# Editing a nanobody against methylmalonyl-CoA epimerase

Our target is a bacterial methylmalonyl-CoA epimerase, an enzyme that interconverts the two epimers of methylmalonyl-CoA. The site we are looking at combines one face of a helix with a nearby loop and strand.

Here is the target: MNLTLHHIGVLVKSIPESAAFYLQMGYELRSQIIHDPTQTAYVQFLKLPTDRSYLELISPDRPDGRLNNALQKGGGLNHVCYSTNDIDGCSAWLRDTGFFLIAEPVAAVAFDGRRVAWFRGRDRLLVELVEAGSEGAL

And here is our starting nanobody: QVQLVESGGGLVQPGGSLRLSCAASRSVADFYYVGWYRQAPGKERESVASHTSSGFANYADSVKGRFTISRDNAKNTVYLQMNSLKPEDTAVYYCTTLGSEQNELSWGQGTQVTVSS

Co-folded model of the target and the binder:
């Protein structure tokens, strides 16, 4: 099983407001703000030029969902995402080793239809898997 | 979309001063981030100065103490005051902004600054 860290997700109240501080830290915006209604979220990807992984800023797309509840508790570090060439095999291994399945692989808007899957880890870590993209893709 | 127009560039001798202006098509008070970048021929675009809505200014080390970024909410304008100019400051200067209705940075067309004897 080969995993690569794709991004760290950070839950924020306002993506543009939070992005302003990361821009001063030297981050570059690597996407527009993307709306994914299935994930109930707006997202934007940022990256330090020398990093291989992204920072993903996340905000709720609705006032009464699970992300809004988490935001009211302070937001912040939300999840880690790993890229894989075999999302189904990696998903099976995670389930067999004690990760709790939250969501089966489903196409994601942010990744042009590449599938993502969600797990709750043994240490309560929220884990996302994403199918690996071609060069230049998120 | 936000329209940005830079002005105030020109030719100046070393040690001189210029004030760059960036006129915005909407209130600059609404921007979470405003910045000045520059690009010299054959070089990558680099951040020069930036200002957040929280009031934090940040400067490239090469311009600290010489350049000042500011906003004038009444005129919908962002400024870059450039003092003690050096030949190394020669570049095209670009204004950029990020506000609540923006999905990405907005950029102006740029204004040329040339520092030469």
């Amino acid at each position: 099983m080969n995993l690569t860290l794709h991004h760290i997700g950070v839950l924020v109240k306002s993506i543009p407001e939070s992005a302003a501080f990361y821009l001063q830290m030297g981050y570059e915006l690597r996407s527009q703000i993307i709306h994914d209604p299935t994930q109930t979220a707006y997202v934007q990807f940022l990256k330090l030029p020398t990093d291989r992984s992204y920072l993903e800023l996340i905000s709720p797309d609705r006032p009464d969902g699970r992300l809004n509840n988490a935001l009211q508790k302070g937001g912040g570090l939300n999840h880690v995402c790993y890229s894989t060439n075999d999302i189904d095999g990696c998903s099976a291994w995670l389930r067999d080793t004690g990760f709790f399945l939250i969501a089966e692989p489903v196409a994601a808007v942010a990744f042009d239809g590449r599938r993502v899957a969600w797990f709750r880890g043994r240490d309560r870590l929220l884990v996302e898997l994403v199918e690996a993209g071609s060069e230049g893709a998120l | 979309q936000v329209q940005l127009v830079e002005s105030g560039g020109g030719l100046v001798q070393p040690g001189g001063s210029l004030r760059l202006s960036c006129a915005a098509s909407r209130s600059v008070a609404d921007f979470y981030y405003v910045g000045w970048y520059r690009q010299a021929p054959g070089k990558e675009r680099e951040s020069v100065a930036s200002h957040t809505s929280s009031g934090f200014a940040n400067y490239a080390d090469s311009v600290k103490g010489r350049f000042t970024i500011s906003r004038d909410n009444a005129k919908n304008t962002v400024y870059l005051q450039m003092n003690s100019l050096k030949p190394e400051d020669t570049a095209v200067y670009y204004c950029t902004t990020l506000g609540s209705e923006q999905n990405e940075l907005s950029w102006g067309q740029g204004t040329q600054v040339t520092v030469s004897s």

We number each chain sequentially, without an antibody numbering scheme. Every structure and outcome you will see is a computer prediction, not an experimental measurement.

The binder's CDR1 and CDR2 meet the target helix between P16 and Q24, while CDR3 reaches target P16, L29, Q32, I33 and Q44. Each variant is made from, and compared with, the best design so far, which we call the parent.

## L105I

We begin in CDR3 with L105I, a large predicted loss. Binder L105 packs against target L29, whereas the variant has no reliable pose. Isoleucine is just as hydrophobic but branches closer to the backbone, so shape probably matters here. We keep the parent.

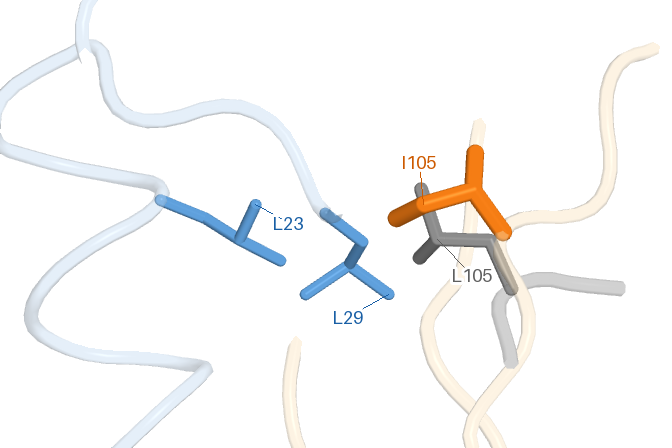
Binder edit L105I beside target L23 and L29, with the old side chain gray, the new one orange and target residues blue. Here and below, any dashes link polar atoms that lie close in one sampled model; the text counts only contacts that most of the models share.

## Y32K

With Y32K in CDR1, computed binding drops sharply. The tyrosine rests on target P16 and E17. You might expect lysine to pair with that glutamate, but no dependable pose emerges. Perhaps the ring against proline is worth more than a charge, and Y32 stays.

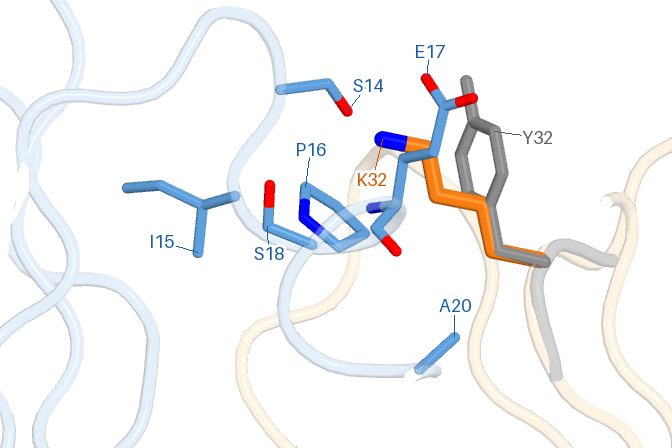
Y32K, laid onto the parent's pose, near target P16, E17 and A20.

## S54I/G99L/E104Q

Together, S54I/G99L/E104Q are expected to reduce affinity greatly. In the parent, S54 has no consistent contact, G99 grazes target P16, and E104 hydrogen-bonds to and packs against target Q32. The variant's placement is uncertain, so we discard it without knowing which edit is responsible.

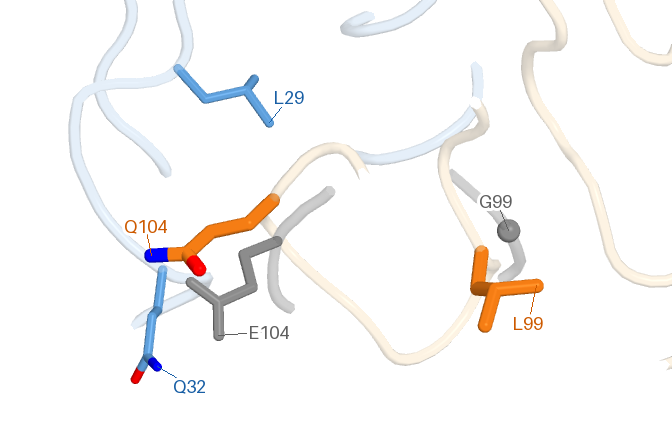
E104Q and G99L, shown with target L29 and Q32.

## N103W

N103W makes the modelled interaction much weaker. This CDR3 asparagine lies against target Q32, and its backbone hydrogen-bonds to target I33 and Q44. With tryptophan we get no trustworthy pose, possibly because the double ring is too bulky to preserve that arrangement. The parent stands.

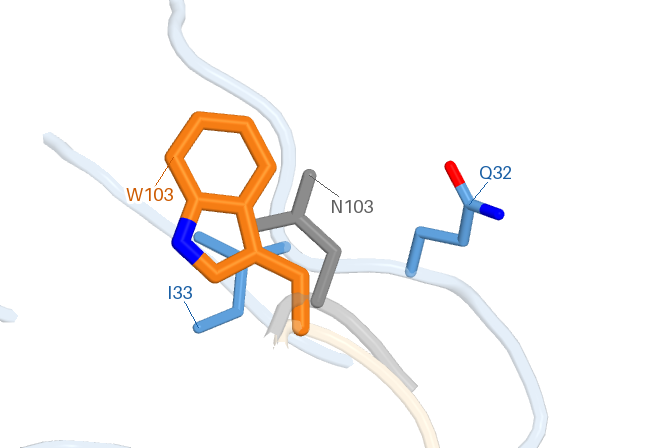
N103W next to target Q32 and I33.

## S100Y

S100Y gives a large predicted loss. The CDR3 serine only brushes target P16, yet with tyrosine the complex has no convincing arrangement. A lightly touching position may still have little room, so we leave this edit behind.

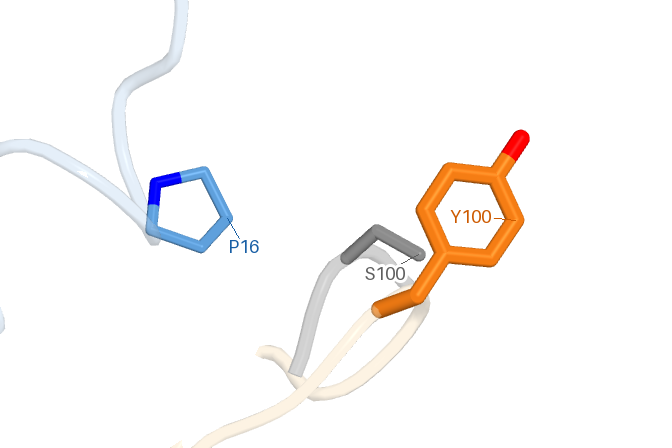
S100Y alongside target P16.

## Y32H/S50H/E104N

Computed binding falls steeply for Y32H/S50H/E104N, which we set aside. These edits disturb three contacts at once: binder Y32 on target P16 and E17, and the hydrogen bonds from binder S50 and E104 to target Q24 and Q32. Without a credible pose, we cannot separate their effects.

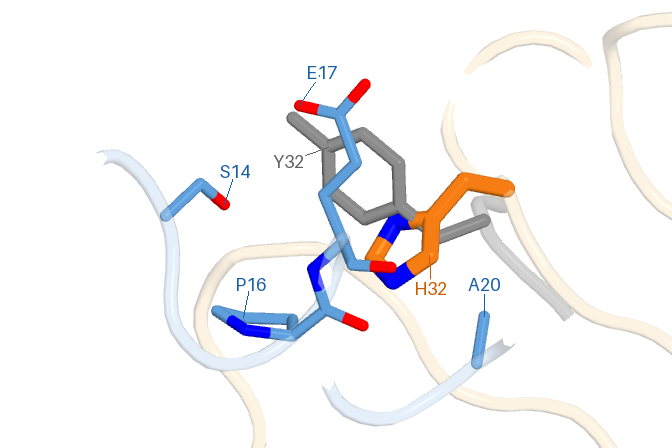
Y32H, superimposed on the parent's pose, with target S14, P16, E17 and A20.

## S50R/L98W/L105F

The modelled interaction gets far weaker with S50R/L98W/L105F. Larger side chains replace the serine bonded to target Q24 and the leucines against target P16 and L29. Crowding is plausible, but the pose is too uncertain to tell us where. We stay with the parent.

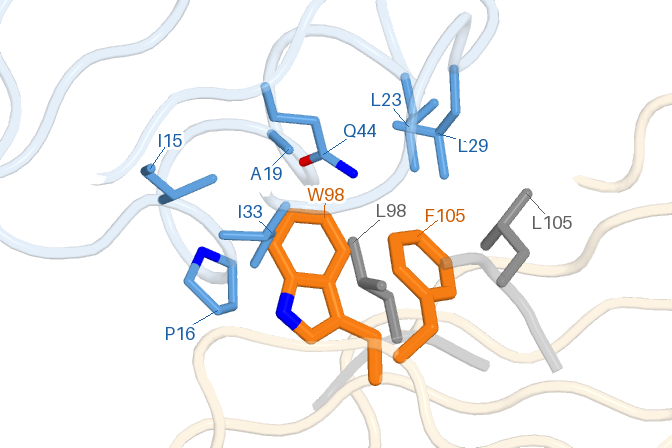
L98W and L105F among target residues including P16, L23, L29 and I33.

## S54I/G99V/N103W

S54I/G99V/N103W is expected to reduce affinity substantially. Binder S54 and G99 make little or no contact, while N103 ties CDR3 to target I33 and Q44. No reliable pose appears, as with N103W alone, so we drop the variant and learn little about its other edits.

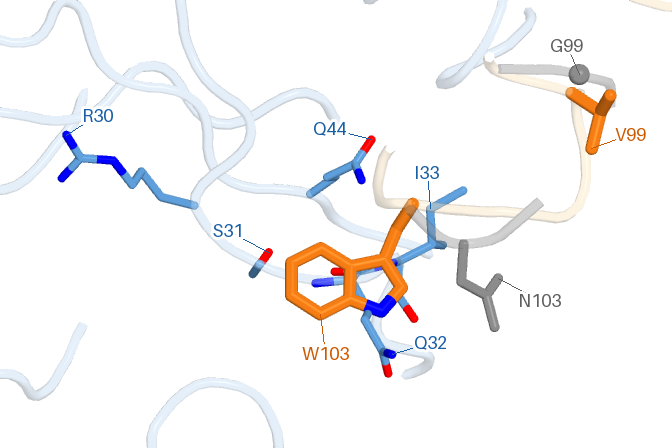
N103W and G99V, laid onto the parent's pose, near target S31, Q32, I33 and Q44.

## T52I/S100R/E104P

For T52I/S100R/E104P, the predicted loss is large, and the parent remains. Binder T52 sits on target A20 and Q24, S100 skims target P16, and E104 bonds to target Q32. Arginine's bulk or proline's rigidity could upset CDR3, but with no firm pose that is conjecture.

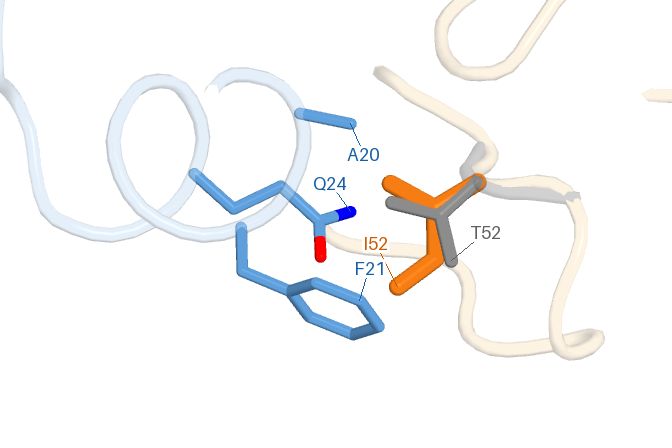
T52I, overlaid on the parent's pose, beside target A20, F21 and Q24.

## S100A

S100A brings a predicted gain and becomes the parent. Alanine, like serine, hardly touches target P16, while elsewhere binder Y33 adds packing against target Q24. The local contacts don't explain the result. Recalling S100Y, we might infer that a small side chain helps the loop settle.

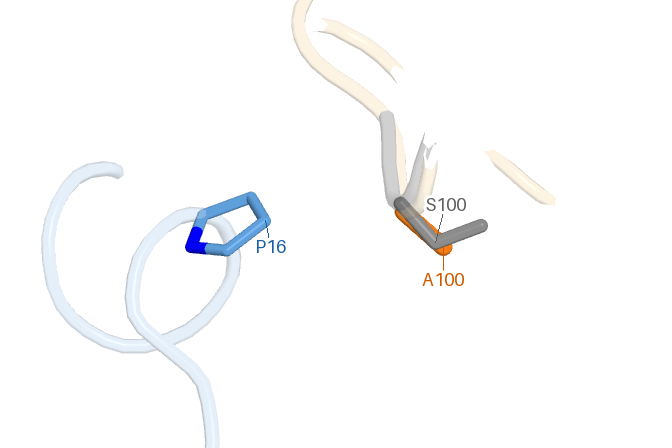
S100A alongside target P16.

## Y33F/T52I/N103L

With Y33F/T52I/N103L, computed binding goes up. Binder F33 keeps the tyrosine's contacts with target A20, L23 and Q24. Binder I52 retains target A20 and Q24 and adds F21. Binder L103 gives up packing on target Q32 but keeps its contact with I33 and both backbone hydrogen bonds.

All three edits remove polar groups beside hydrophobic target residues, which may explain the gain, though we cannot credit any one. We carry all three forward, including T52I, which we saw earlier in different company.

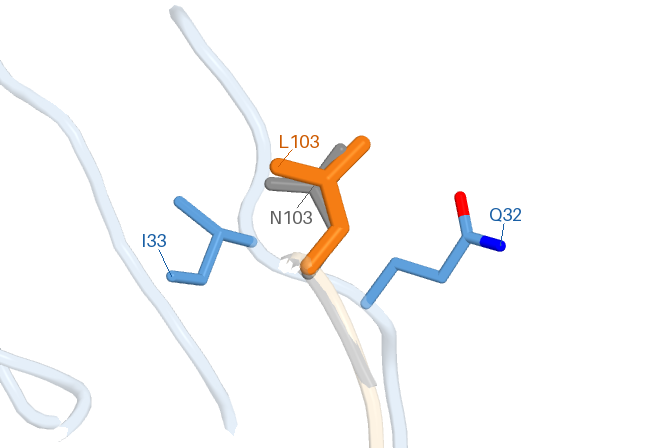
N103L next to target Q32 and I33.

## L98F

L98F leaves predicted affinity essentially unchanged. Leucine in this CDR3 position touches target P16, and phenylalanine also reaches target A19, L29 and Q44. Notice that a broader footprint need not mean a better design. We keep leucine.

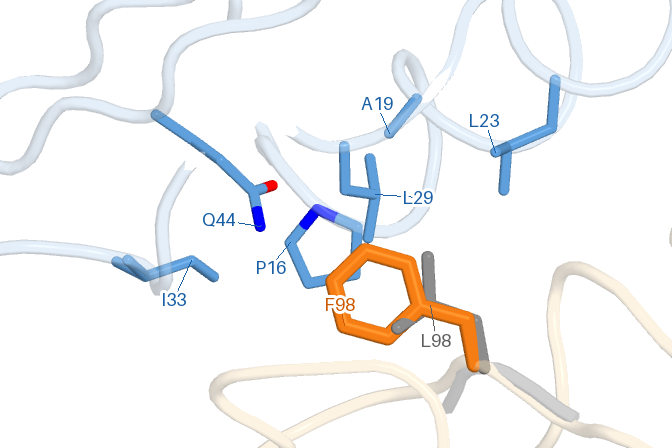
L98F among target residues including P16, A19, L29 and Q44.

## D30R/F56H/A57T

D30R/F56H/A57T makes the modelled interaction much weaker, and is not kept. Binder position 30 still has no steady contact, 56 keeps its backbone hydrogen bond to target Q24, and 57 still grazes that residue. These contacts offer no explanation. The charge reversal or an altered CDR2 shape might contribute.

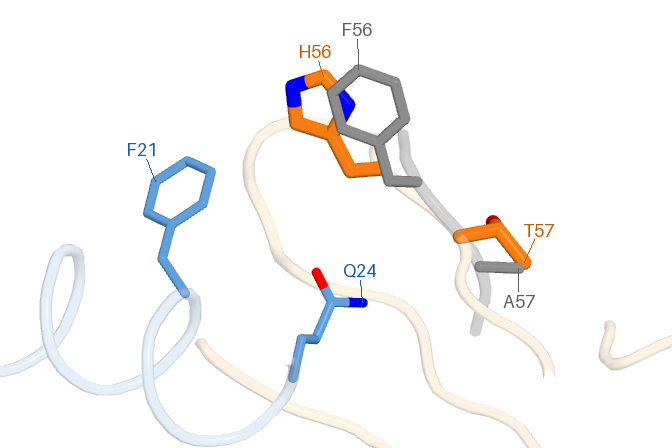
F56H and A57T near target F21 and Q24.

## E104N

E104N is expected to enhance affinity, and gives us a new parent. Glutamate hydrogen-bonds to and packs against target Q32, whereas asparagine only packs. So that bond is dispensable here, perhaps because a shorter, neutral side chain costs less to shield from water. Tested alone on this parent, the edit shows a benefit we could not see in Y32H/S50H/E104N.

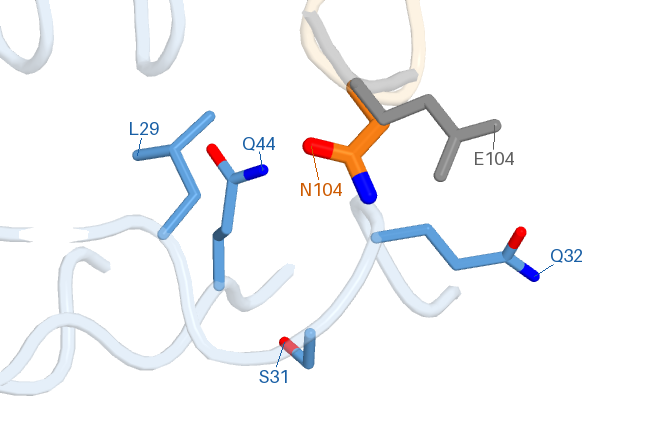
E104N with target L29, S31, Q32 and Q44.

## S50T/F56S/L103F

Computed binding goes down with S50T/F56S/L103F, so the parent stays. Binder positions 50 and 56 keep their hydrogen bonds to target Q24, and 103 keeps its contacts with target I33 and Q44. However, binder F33 no longer packs against target Q24. The fit around that glutamine may have loosened, though no single edit can be blamed.

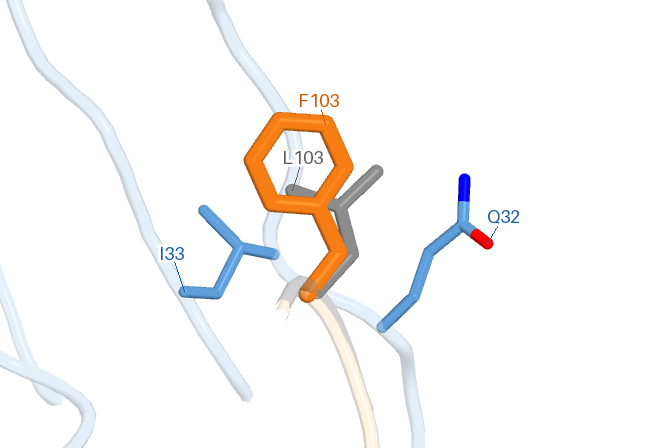
L103F next to target Q32 and I33.

## What this target wants

Our best design carries Y33F/T52I/S100A/N103L/E104N. Its interface is confidently modelled, and its predicted binding is far stronger than the starting design's.

Here is its sequence: QVQLVESGGGLVQPGGSLRLSCAASRSVADFYFVGWYRQAPGKERESVASHISSGFANYADSVKGRFTISRDNAKNTVYLQMNSLKPEDTAVYYCTTLGAEQLNLSWGQGTQVTVSS

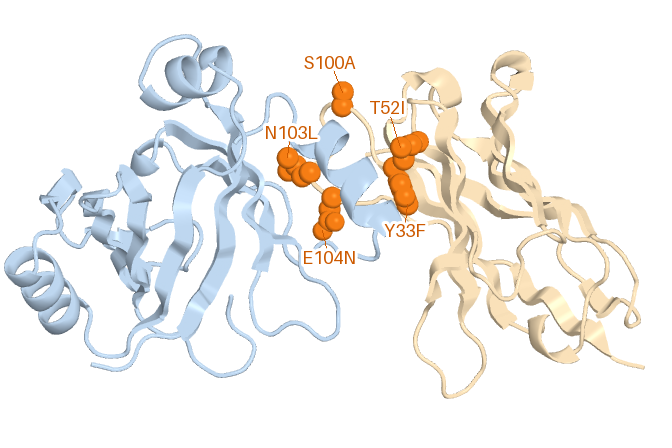
The final complex, with the target pale blue, the binder pale orange and side chains that differ from the start as orange spheres.

Along the helix, the predictions favor tyrosine at binder position 32 against target P16 and E17, with hydrophobic side chains at 33 and 52 sharing target A20 and reaching L23 and F21, respectively. Target Q24 is the polar hub, hydrogen-bonded by binder S50, N58 and the backbone of F56.

In CDR3, they favor a small alanine at 100, a neutral asparagine at 104 against target Q32, and leucine at 105 against target L23 and L29. Position 98 accepts leucine or phenylalanine over target P16. Position 103 bonds through its backbone to target I33 and Q44, and leucine suits it, although support for 33, 52 and 103 comes as a set.

The predictions argue against lysine at binder position 32, tyrosine at 100, tryptophan at 103 and isoleucine at 105. They favor well-fitted side chains around preserved backbone hydrogen bonds, and give us no reason to add bulk just to make more contacts.